# A nanobody against a Bacillaceae transposase/invertase

The starting design is a nanobody that lies across a mostly helical surface of its target, a Bacillaceae transposase/invertase of the TIGR01784 family, or possibly one domain of it.

Target sequence: MLRRKDLLTTTELLEVRKLQNLILGSNSIFKTKRLERRIYEICENAEKRYHEFKGVKNERMDEISRIQDARREGKKEGVKEVVMALRNSGMQLKEISSYTHIDVQELELLLKE

Starting nanobody: QVQLQESGGGLVQAGGSLRLSCAASERTVSSMNMGWFRQAPGREREFLAQILDSDGSTYYAESVKDRTTISRDNAKNTVYLEMNNLNADDTGIYFCAAWKWNGNGLIITEVYWGQGTQVTVSS

Here is the predicted structure of the unmutated complex.
């Protein structure tokens, strides 16, 4: 599992380093607590961003599973519908092909209808 | 427990360079984050440079990054600071520090300081 600092962008990590170094050099408890609060805010935003990303990824994987099930069951209209939904959500045909093991040419033919 | 001893301070001419050493007790340089701070009278300690225990990554204060280098020698358990193009504003006591973060890598849990070494920049 990723550590909280591993969730930070490069810019966020540099800001956290700056805040940590200001805390190390500070003689003021008030300043230290303010700087610690800022670090927690940065990390909370990164955690929220990570959880939102995981939610979107789980939804797409569920749709990919439904494509595989529909194809196994011979339900071509169901496969097309979910493939179109994944395309509309921003997924590229190469990406859909990689997860479903359906050739890009087959996906293109499916969508021409 | 952790003991840090700075050396290499003294009188330096403006435009010159300094090279400080921080000798640490066994395992400190390879097991803790290390850094350099300086302090002018009446001011808080100012961060200059750090080197991380995990991968040796370095980070520098913006005000000095163009003329400052931190390095370490794990075999000698020593951290170094080089700073070039000194001016009178660089006068102060230079401290070596060692610290750890908690498991999150966010909160400082242990901090150790050396006694400091005086650097005086003359014109």
């Amino acid at each position: 599992m990723l550590r909280r600092k591993d969730l930070l962008t490069t810019t966020e990590l540099l800001e956290v380093r700056k805040l940590q170094n200001l805390i190390l050099g500070s003689n003021s408890i008030f300043k230290t607590k303010r700087l610690e609060r800022r670090i927690y805010e940065i990390c909370e935003n990164a955690e929220k961003r990570y959880h939102e990303f995981k939610g979107v990824k789980n939804e797409r994987m569920d749709e990919i599973s439904r494509i595989q099930d529909a194809r196994r069951e011979g339900k071509k209209e169901g496969v097309k519908e979910v493939v179109m939904a994944l395309r509309n959500s921003g997924m590229q045909l190469k990406e859909i092909s990689s997860y479903t093991h359906i050739d890009v040419q087959e996906l293109e033919l499916l969508l021409k209808e | 427990q952790v003991q840090l001893q700075e050396s290499g301070g003294g009188l330096v001419q403006a435009g010159g360079s300094l090279r400080l050493s921080c000798a640490a007790s066994e395992r400190t340089v390879s097991s803790m984050n290390m850094g350099w701070f300086r302090q002018a009278p009446g001011r808080e300690r100012e961060f200059l440079a750090q080197i991380l225990d995990s991968d040796g990554s370095t980070y520098y204060a913006e005000s000095v990054k163009d003329r400052t280098t931190i390095s370490r020698d794990n075999a000698k358990n020593t951290v170094y600071l080089e700073m070039n193009n000194l001016n009178a504003d660089d006068t102060g006591i230079y401290f070596c520090a060692a610290w750890k973060w908690n498991g999150n890598g966010l909160i400082i849990t242990e901090v150790y300081w050396g006694q400091g070494t005086q650097v005086t920049v003359s014109s």

Numbering runs sequentially along each chain, without an antibody scheme. All structures and changes in binding here come from computation, not experiment.

The nanobody's framework residues F37 and F47 cover target N21, L24 and G25. Its R45 pairs backbone to backbone with target G25, while its E44 hydrogen-bonds to target S26 and N27 and forms a salt bridge with target K31. In CDR2, Y59 leans on target L14 and R17.

In CDR3, W99, I108 and V111 gather around target L24, and W101 lies against target R17 and Q20. The backbones of G105 and L106 hydrogen-bond to that Q20, and the L106 side chain reaches target K5 and C43.

Each mutant is built on the incumbent, the best design so far, and compared with it. Residues belong to the nanobody unless marked as the target's.

## CDR3 and the surface around target L24

What does I107→E + V111→W do to the starting design?

Result: The mutant is a far poorer predicted binder and is dropped. I107 has no steady partner, while V111 touches target L24. The mutant cannot be placed reliably, so contacts cannot show whether the new charge or the added bulk is responsible.

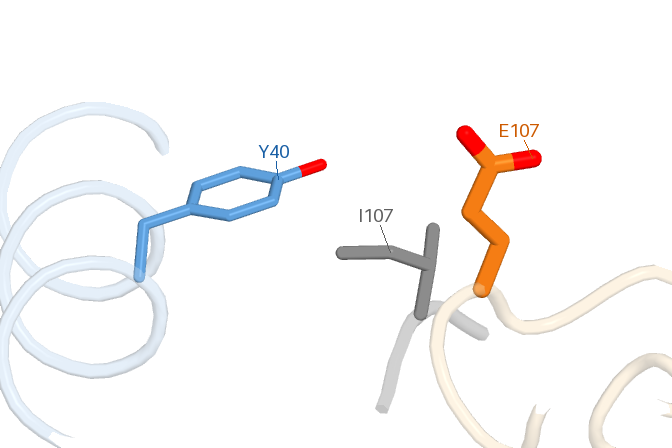
I107→E near target Y40, overlaid on the earlier design's pose, with the old side chain gray, the new one orange and the target blue. Dashes in these pictures mark polar contacts in a single prediction; some don't hold up in repeat predictions, and the text doesn't count them.

How does L52→E + I107→Y compare?

Result: Predicted binding is about the same, and the start remains the incumbent. L52 only grazes target R17, whereas E52 forms a salt bridge with it. Y107 finds target I39, and Q50 gains a hydrogen bond to target N21. The cost of stripping water from polar groups may offset these additions.

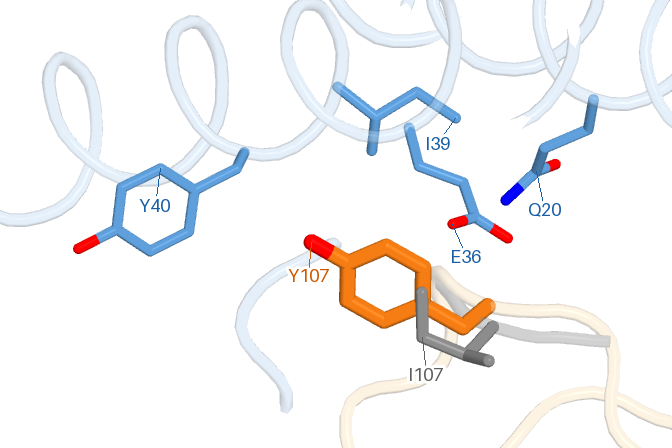
I107→Y with target Q20, E36, I39 and Y40.

What follows from L52→P + G103→L + I108→V?

Result: These swaps make a poorer predicted binder. In the incumbent, I108 rests on target L24, while L52 and G103 merely brush target R17 and R3, respectively. No dependable pose emerges for the mutant. Valine shortens the reach toward the target, and the other swaps could reshape their loops, but these are only possibilities.

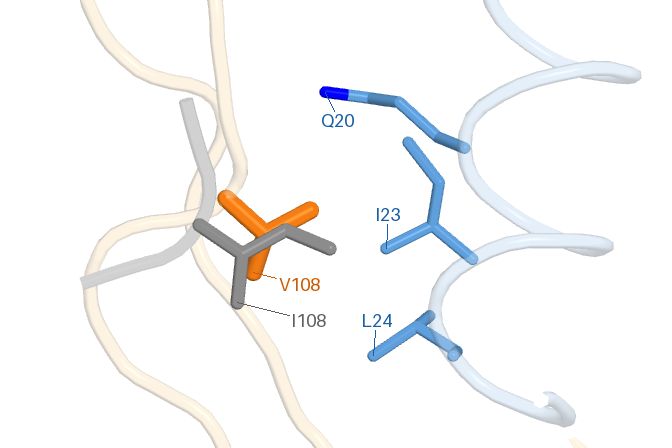
I108→V beside target Q20, I23 and L24.

How does W99→S + L106→D + V111→Y fare?

Result: It is a comparable predicted binder and is not kept. S99 scarcely reaches target L24, and I108 loses that contact, but Y111 maintains it. Position 106 trades target K5 and C43 for I39, W101 exchanges target R17 for I23, and Q50 bonds to target N21. The tyrosine ring may partly replace the surface lost with tryptophan.

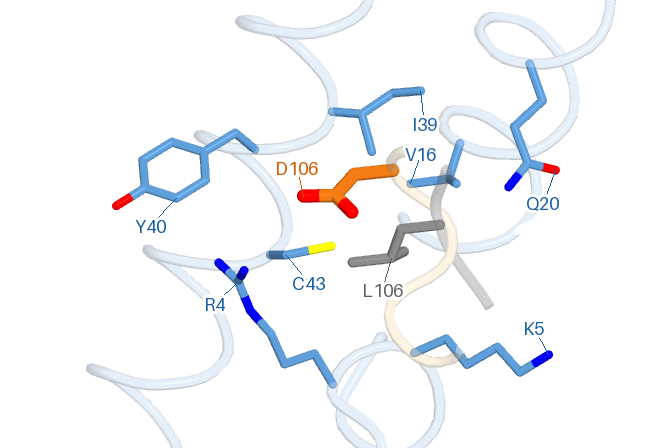
L106→D among target K5, Q20, I39 and C43.

What about W99→R + L106→S?

Result: A far poorer predicted binder emerges. The swaps remove the ring against target L24 and the leucine against target K5 and C43, and the new arrangement is uncertain. Since the previous mutant tolerates losing both, the particular replacements, or the absence of Y111, probably matter. Arginine, for instance, would bring a charge beside a hydrophobic patch.

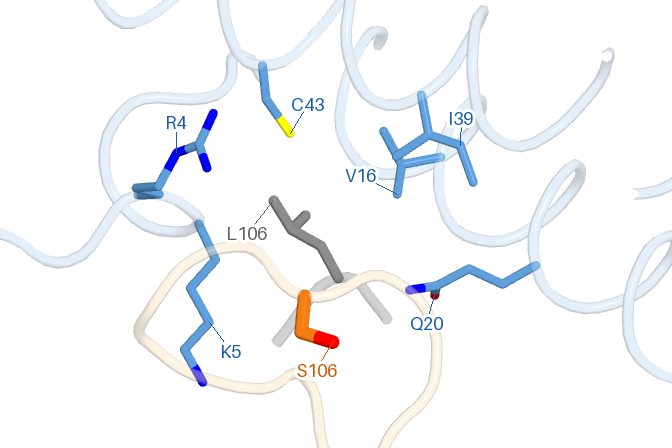
L106→S with target K5, V16, Q20 and C43.

## The helix face at target R17, Q20 and N21

What is the effect of Y59→W + G103→L + G105→Q?

Result: The mutant is a poorer predicted binder, and the start still stands. Before the swaps, Y59 touches target L14 and R17, G103 skims target R3, and the G105 backbone bonds to target Q20. Replacing glycines may restrict the CDR3 turn, though without a trustworthy pose the cause stays open.

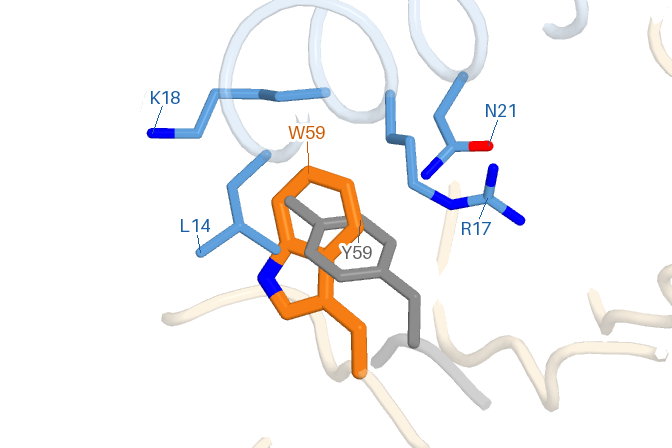
Y59→W beside target L14, R17, K18 and N21.

Where does W101→L + V111→N leave the design?

Result: It becomes a better predicted binder, and both swaps enter the incumbent. L101 only grazes target Q20, where tryptophan lay against both R17 and Q20. N111 keeps valine's contact with target L24, and Q50 gains a hydrogen bond to target N21. That bond also appears in mutants with no gain, so the contacts do not fully explain the improvement. Perhaps a less bulky loop settles more easily.

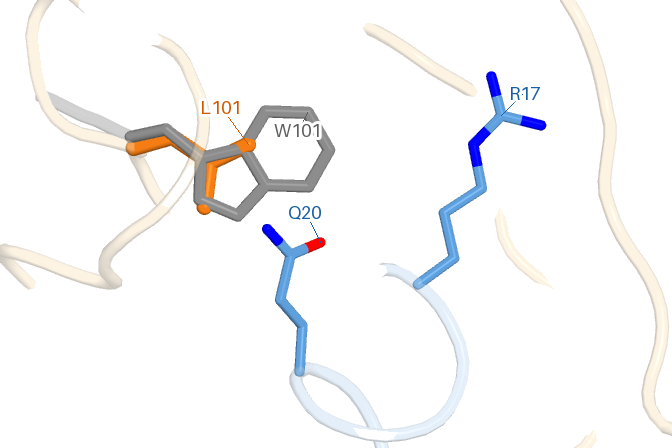
W101→L next to target R17 and Q20.

What happens when Q50→R + G105→R + L106→F is added?

Result: This is a far poorer predicted binder, with no reliable placement. The swaps alter Q50, which bonds to target N21, and the pair whose backbones hold target Q20, including the leucine against target C43. The arginines may be unwelcome near a target surface that already carries R4, K5 and R17, but their effect cannot be separated from phenylalanine's.

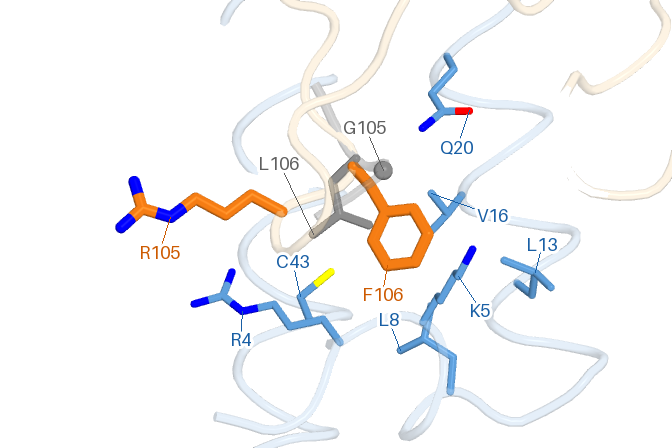
L106→F + G105→R among target R4, K5, Q20 and C43.

How does the incumbent respond to Q50→T + L101→T + N104→D?

Result: The swaps yield a poorer predicted binder and are discarded. T50 preserves the hydrogen bond to target N21, but T101 loses leucine's faint touch on target Q20. Position 104 stays loosely beside the target's N-terminus, with no salt bridge to R3, R4 or K5 there. These modest changes point to no clear cause.

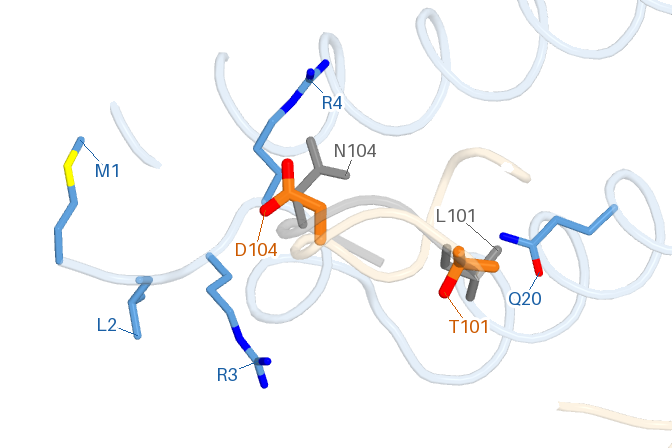
N104→D + L101→T with target M1, R3, R4 and Q20.

## The CDR3 tip and target I39, Y40 and C43

What does D53→W + I107→F bring?

Result: It gives a better predicted binder, and both swaps are carried forward. In the outgoing incumbent, I107 touches target Y40, whereas F107 spans target I39 and Y40. A nonpolar ring suits this aliphatic and aromatic pair. Position 53 has no steady contact before or after, making F107 the likelier contributor, although it is not tested alone.

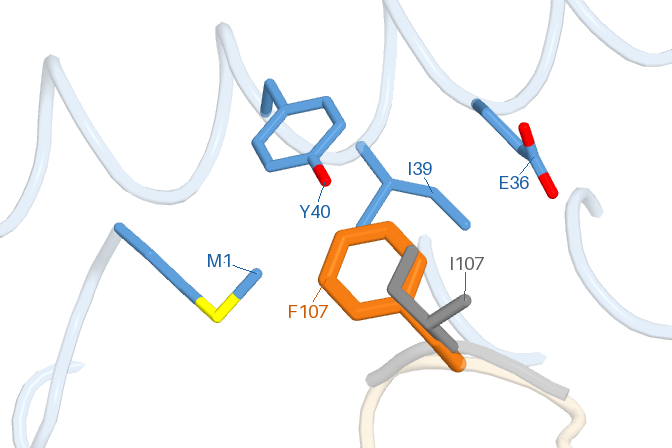
I107→F beside target E36, I39 and Y40.

How does G105→S + F107→E turn out?

Result: The mutant is a poorer predicted binder. S105 loses the backbone bond to target Q20 and only brushes target R4, I39 and C43. E107 gives up the ring's contacts and puts a negative charge near target E36. Repulsion there would also fit the earlier mutant containing E107. A new contact between L106 and target V16 does not make up the difference.

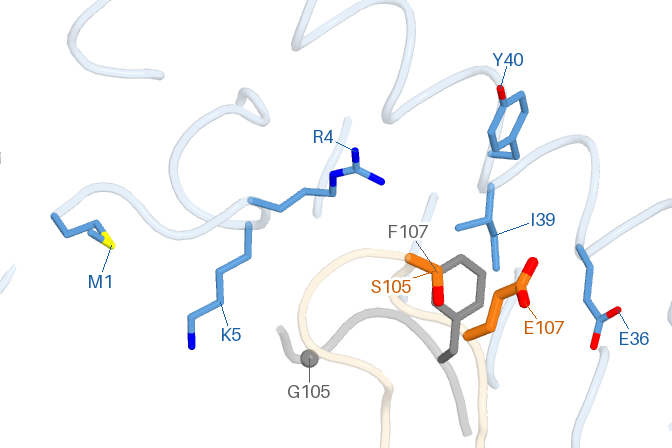
F107→E + G105→S with target R4, E36, I39 and Y40.

What comes of L106→F + N111→H?

Result: It is neither a better nor a poorer predicted binder, so the incumbent stays. F106 retains target C43 and the backbone bond to target Q20, while adding target R4, K5, L8 and I39. H111 touches target L24 as asparagine does. The site evidently has room for a ring, but broader contact alone does not ensure a gain.

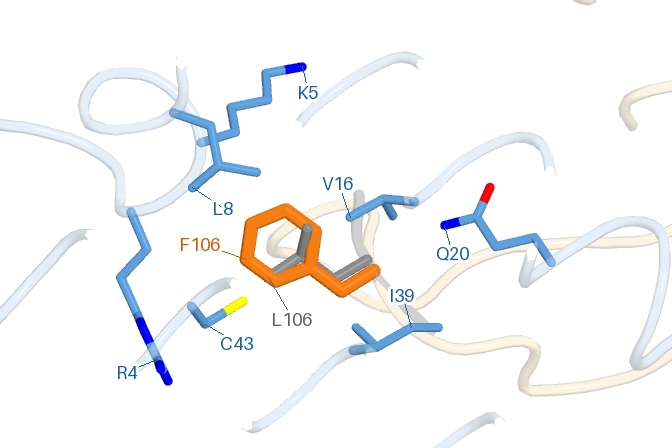
L106→F among target R4, K5, L8, I39 and C43.

And what of L106→N + F107→V?

Result: This pair makes a poorer predicted binder. N106 still meets target C43 but loses the backbone bond to target Q20. V107 leaves target I39 and Y40 and only skims Q20. The looser tip seems to outweigh new contacts from Y59 to target L14 and from N104 to target R4.

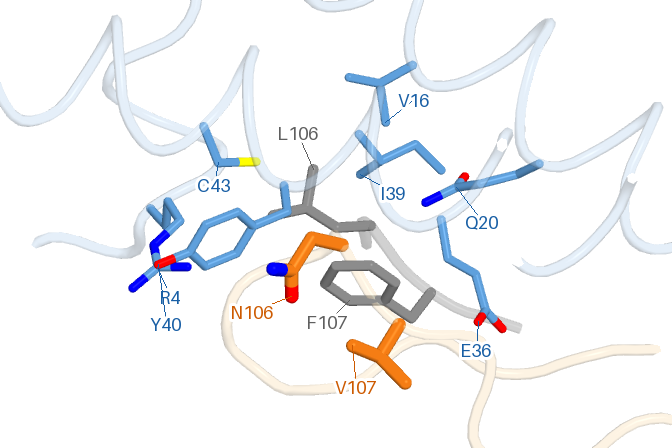
L106→N + F107→V with target Q20, I39, Y40 and C43.

## CDR1, CDR2 and their CDR3 neighbours

What does L52→D + W53→S change?

Result: Predicted binding holds level, and the swaps are not kept. Neither original residue has a steady partner. D52 only just reaches target R17, and S53 stays out of contact. That tryptophan can go at no apparent cost supports the inference that F107 drove their shared gain.

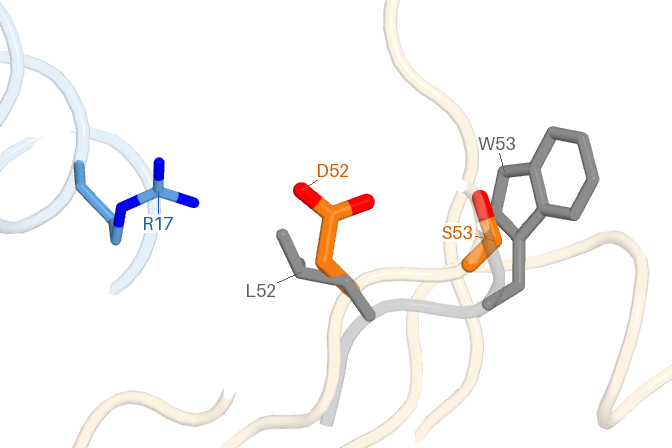
L52→D + W53→S with target R17.

How does V29→L + N33→V + L106→M perform?

Result: A better predicted binder results, and it becomes the incumbent. M106 keeps target C43 and the backbone bond to target Q20, and extends to target K5, L8 and V16. Flexible methionine may fit this largely nonpolar hollow more comfortably than branched leucine or rigid phenylalanine. Positions 29 and 33 have no steady contacts in either design, but could help indirectly through CDR1 shape.

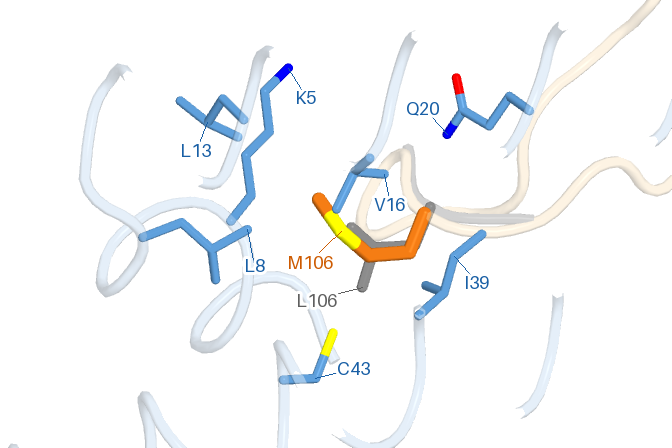
L106→M among target K5, L8, V16, Q20 and C43.

What is the outcome of Y59→N + W99→Y?

Result: The mutant is a poorer predicted binder. Y59 rests against target R17, whereas N59 only brushes target R17 and N21. Y99 still covers target L24, but L101 slips off target Q20. Aromatic rings pair well with arginine, so losing Y59 is a plausible cost, though either swap could contribute.

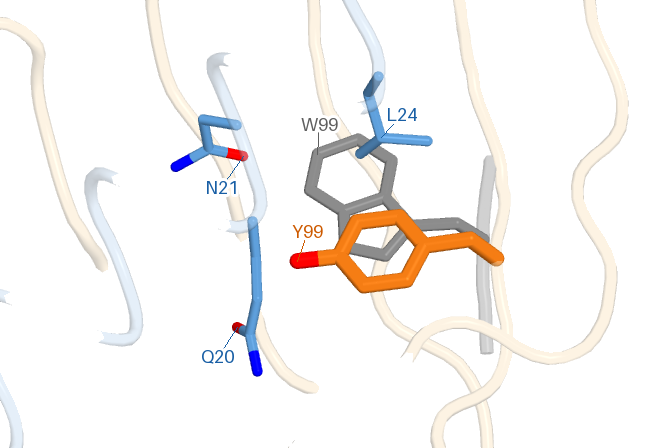
W99→Y beside target Q20, N21 and L24.

How about Y59→S + G105→A?

Result: It, too, is a poorer predicted binder. S59 keeps contact with target R17 and adds a hydrogen bond to it, while A105 retains the bond to target Q20 and touches target K5. The contacts do not explain the loss. Tyrosine's broad face or glycine's backbone freedom may be worth more than these additions.

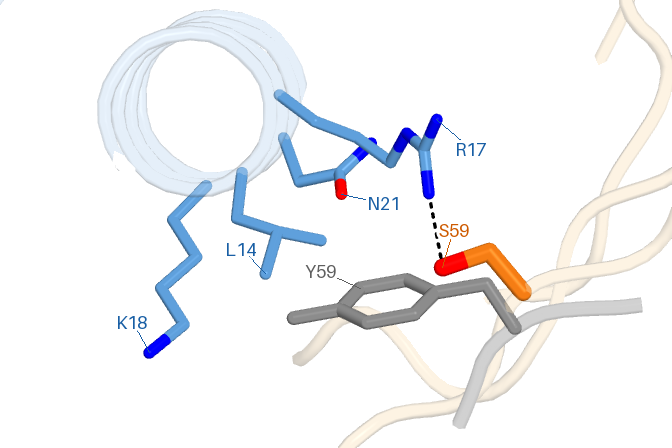
Y59→S with target L14, R17, K18 and N21.

What does T28→N + N102→D + G103→P do?

Result: Predicted binding is essentially unchanged, and the incumbent is retained. None of the original residues holds the target steadily, and among the replacements only P103 grazes it, at target R3. These positions appear peripheral to the interface.

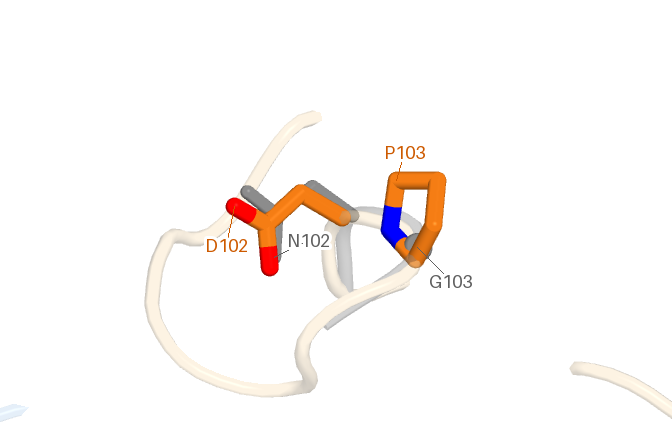
G103→P + N102→D, with no target residue near enough to draw.

## The whole interface

The best design carries V29→L + N33→V + D53→W + W101→L + L106→M + I107→F + V111→N. It is a far better predicted binder than the start, although its modelled interface carries only moderate confidence.

Final sequence: QVQLQESGGGLVQAGGSLRLSCAASERTLSSMVMGWFRQAPGREREFLAQILWSDGSTYYAESVKDRTTISRDNAKNTVYLEMNNLNADDTGIYFCAAWKLNGNGMFITENYWGQGTQVTVSS

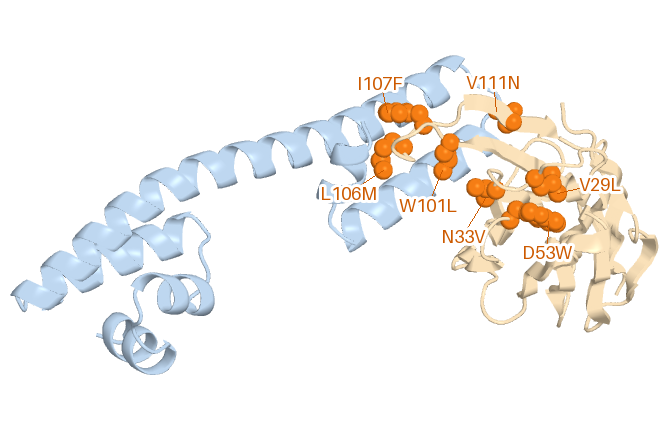
The final complex, with the target pale blue, the nanobody pale orange and side chains that differ from the start as orange spheres.

The predictions favor a hydrophobic CDR3 tip: flexible methionine at 106 for target K5, L8, V16 and C43, and phenylalanine at 107 for target I39 and Y40. They also favor keeping glycine at 105, whose backbone joins that of 106 in holding target Q20, and tyrosine at 59 against target R17. Every mutant replacing G105 or Y59 is a poorer predicted binder, though each carries other swaps.

Target L24 is enclosed by the nanobody's F37, W99, I108, N111 and W113, with some latitude at 111, where tyrosine and histidine also make contact. Leucine suffices at 101, beside target Q20. Framework residues E44, R45 and F47 hold their partners in both the starting and final designs, but are never varied.

The predictions argue against an acid at 107 near target E36, against a small side chain there, and against losing the backbone bonds to target Q20. More tentatively, they disfavor adding arginine at 50, 99 or 105. Extra polar contacts bring no dependable predicted gain, and the favored design instead combines nonpolar packing with intact backbone hydrogen bonds.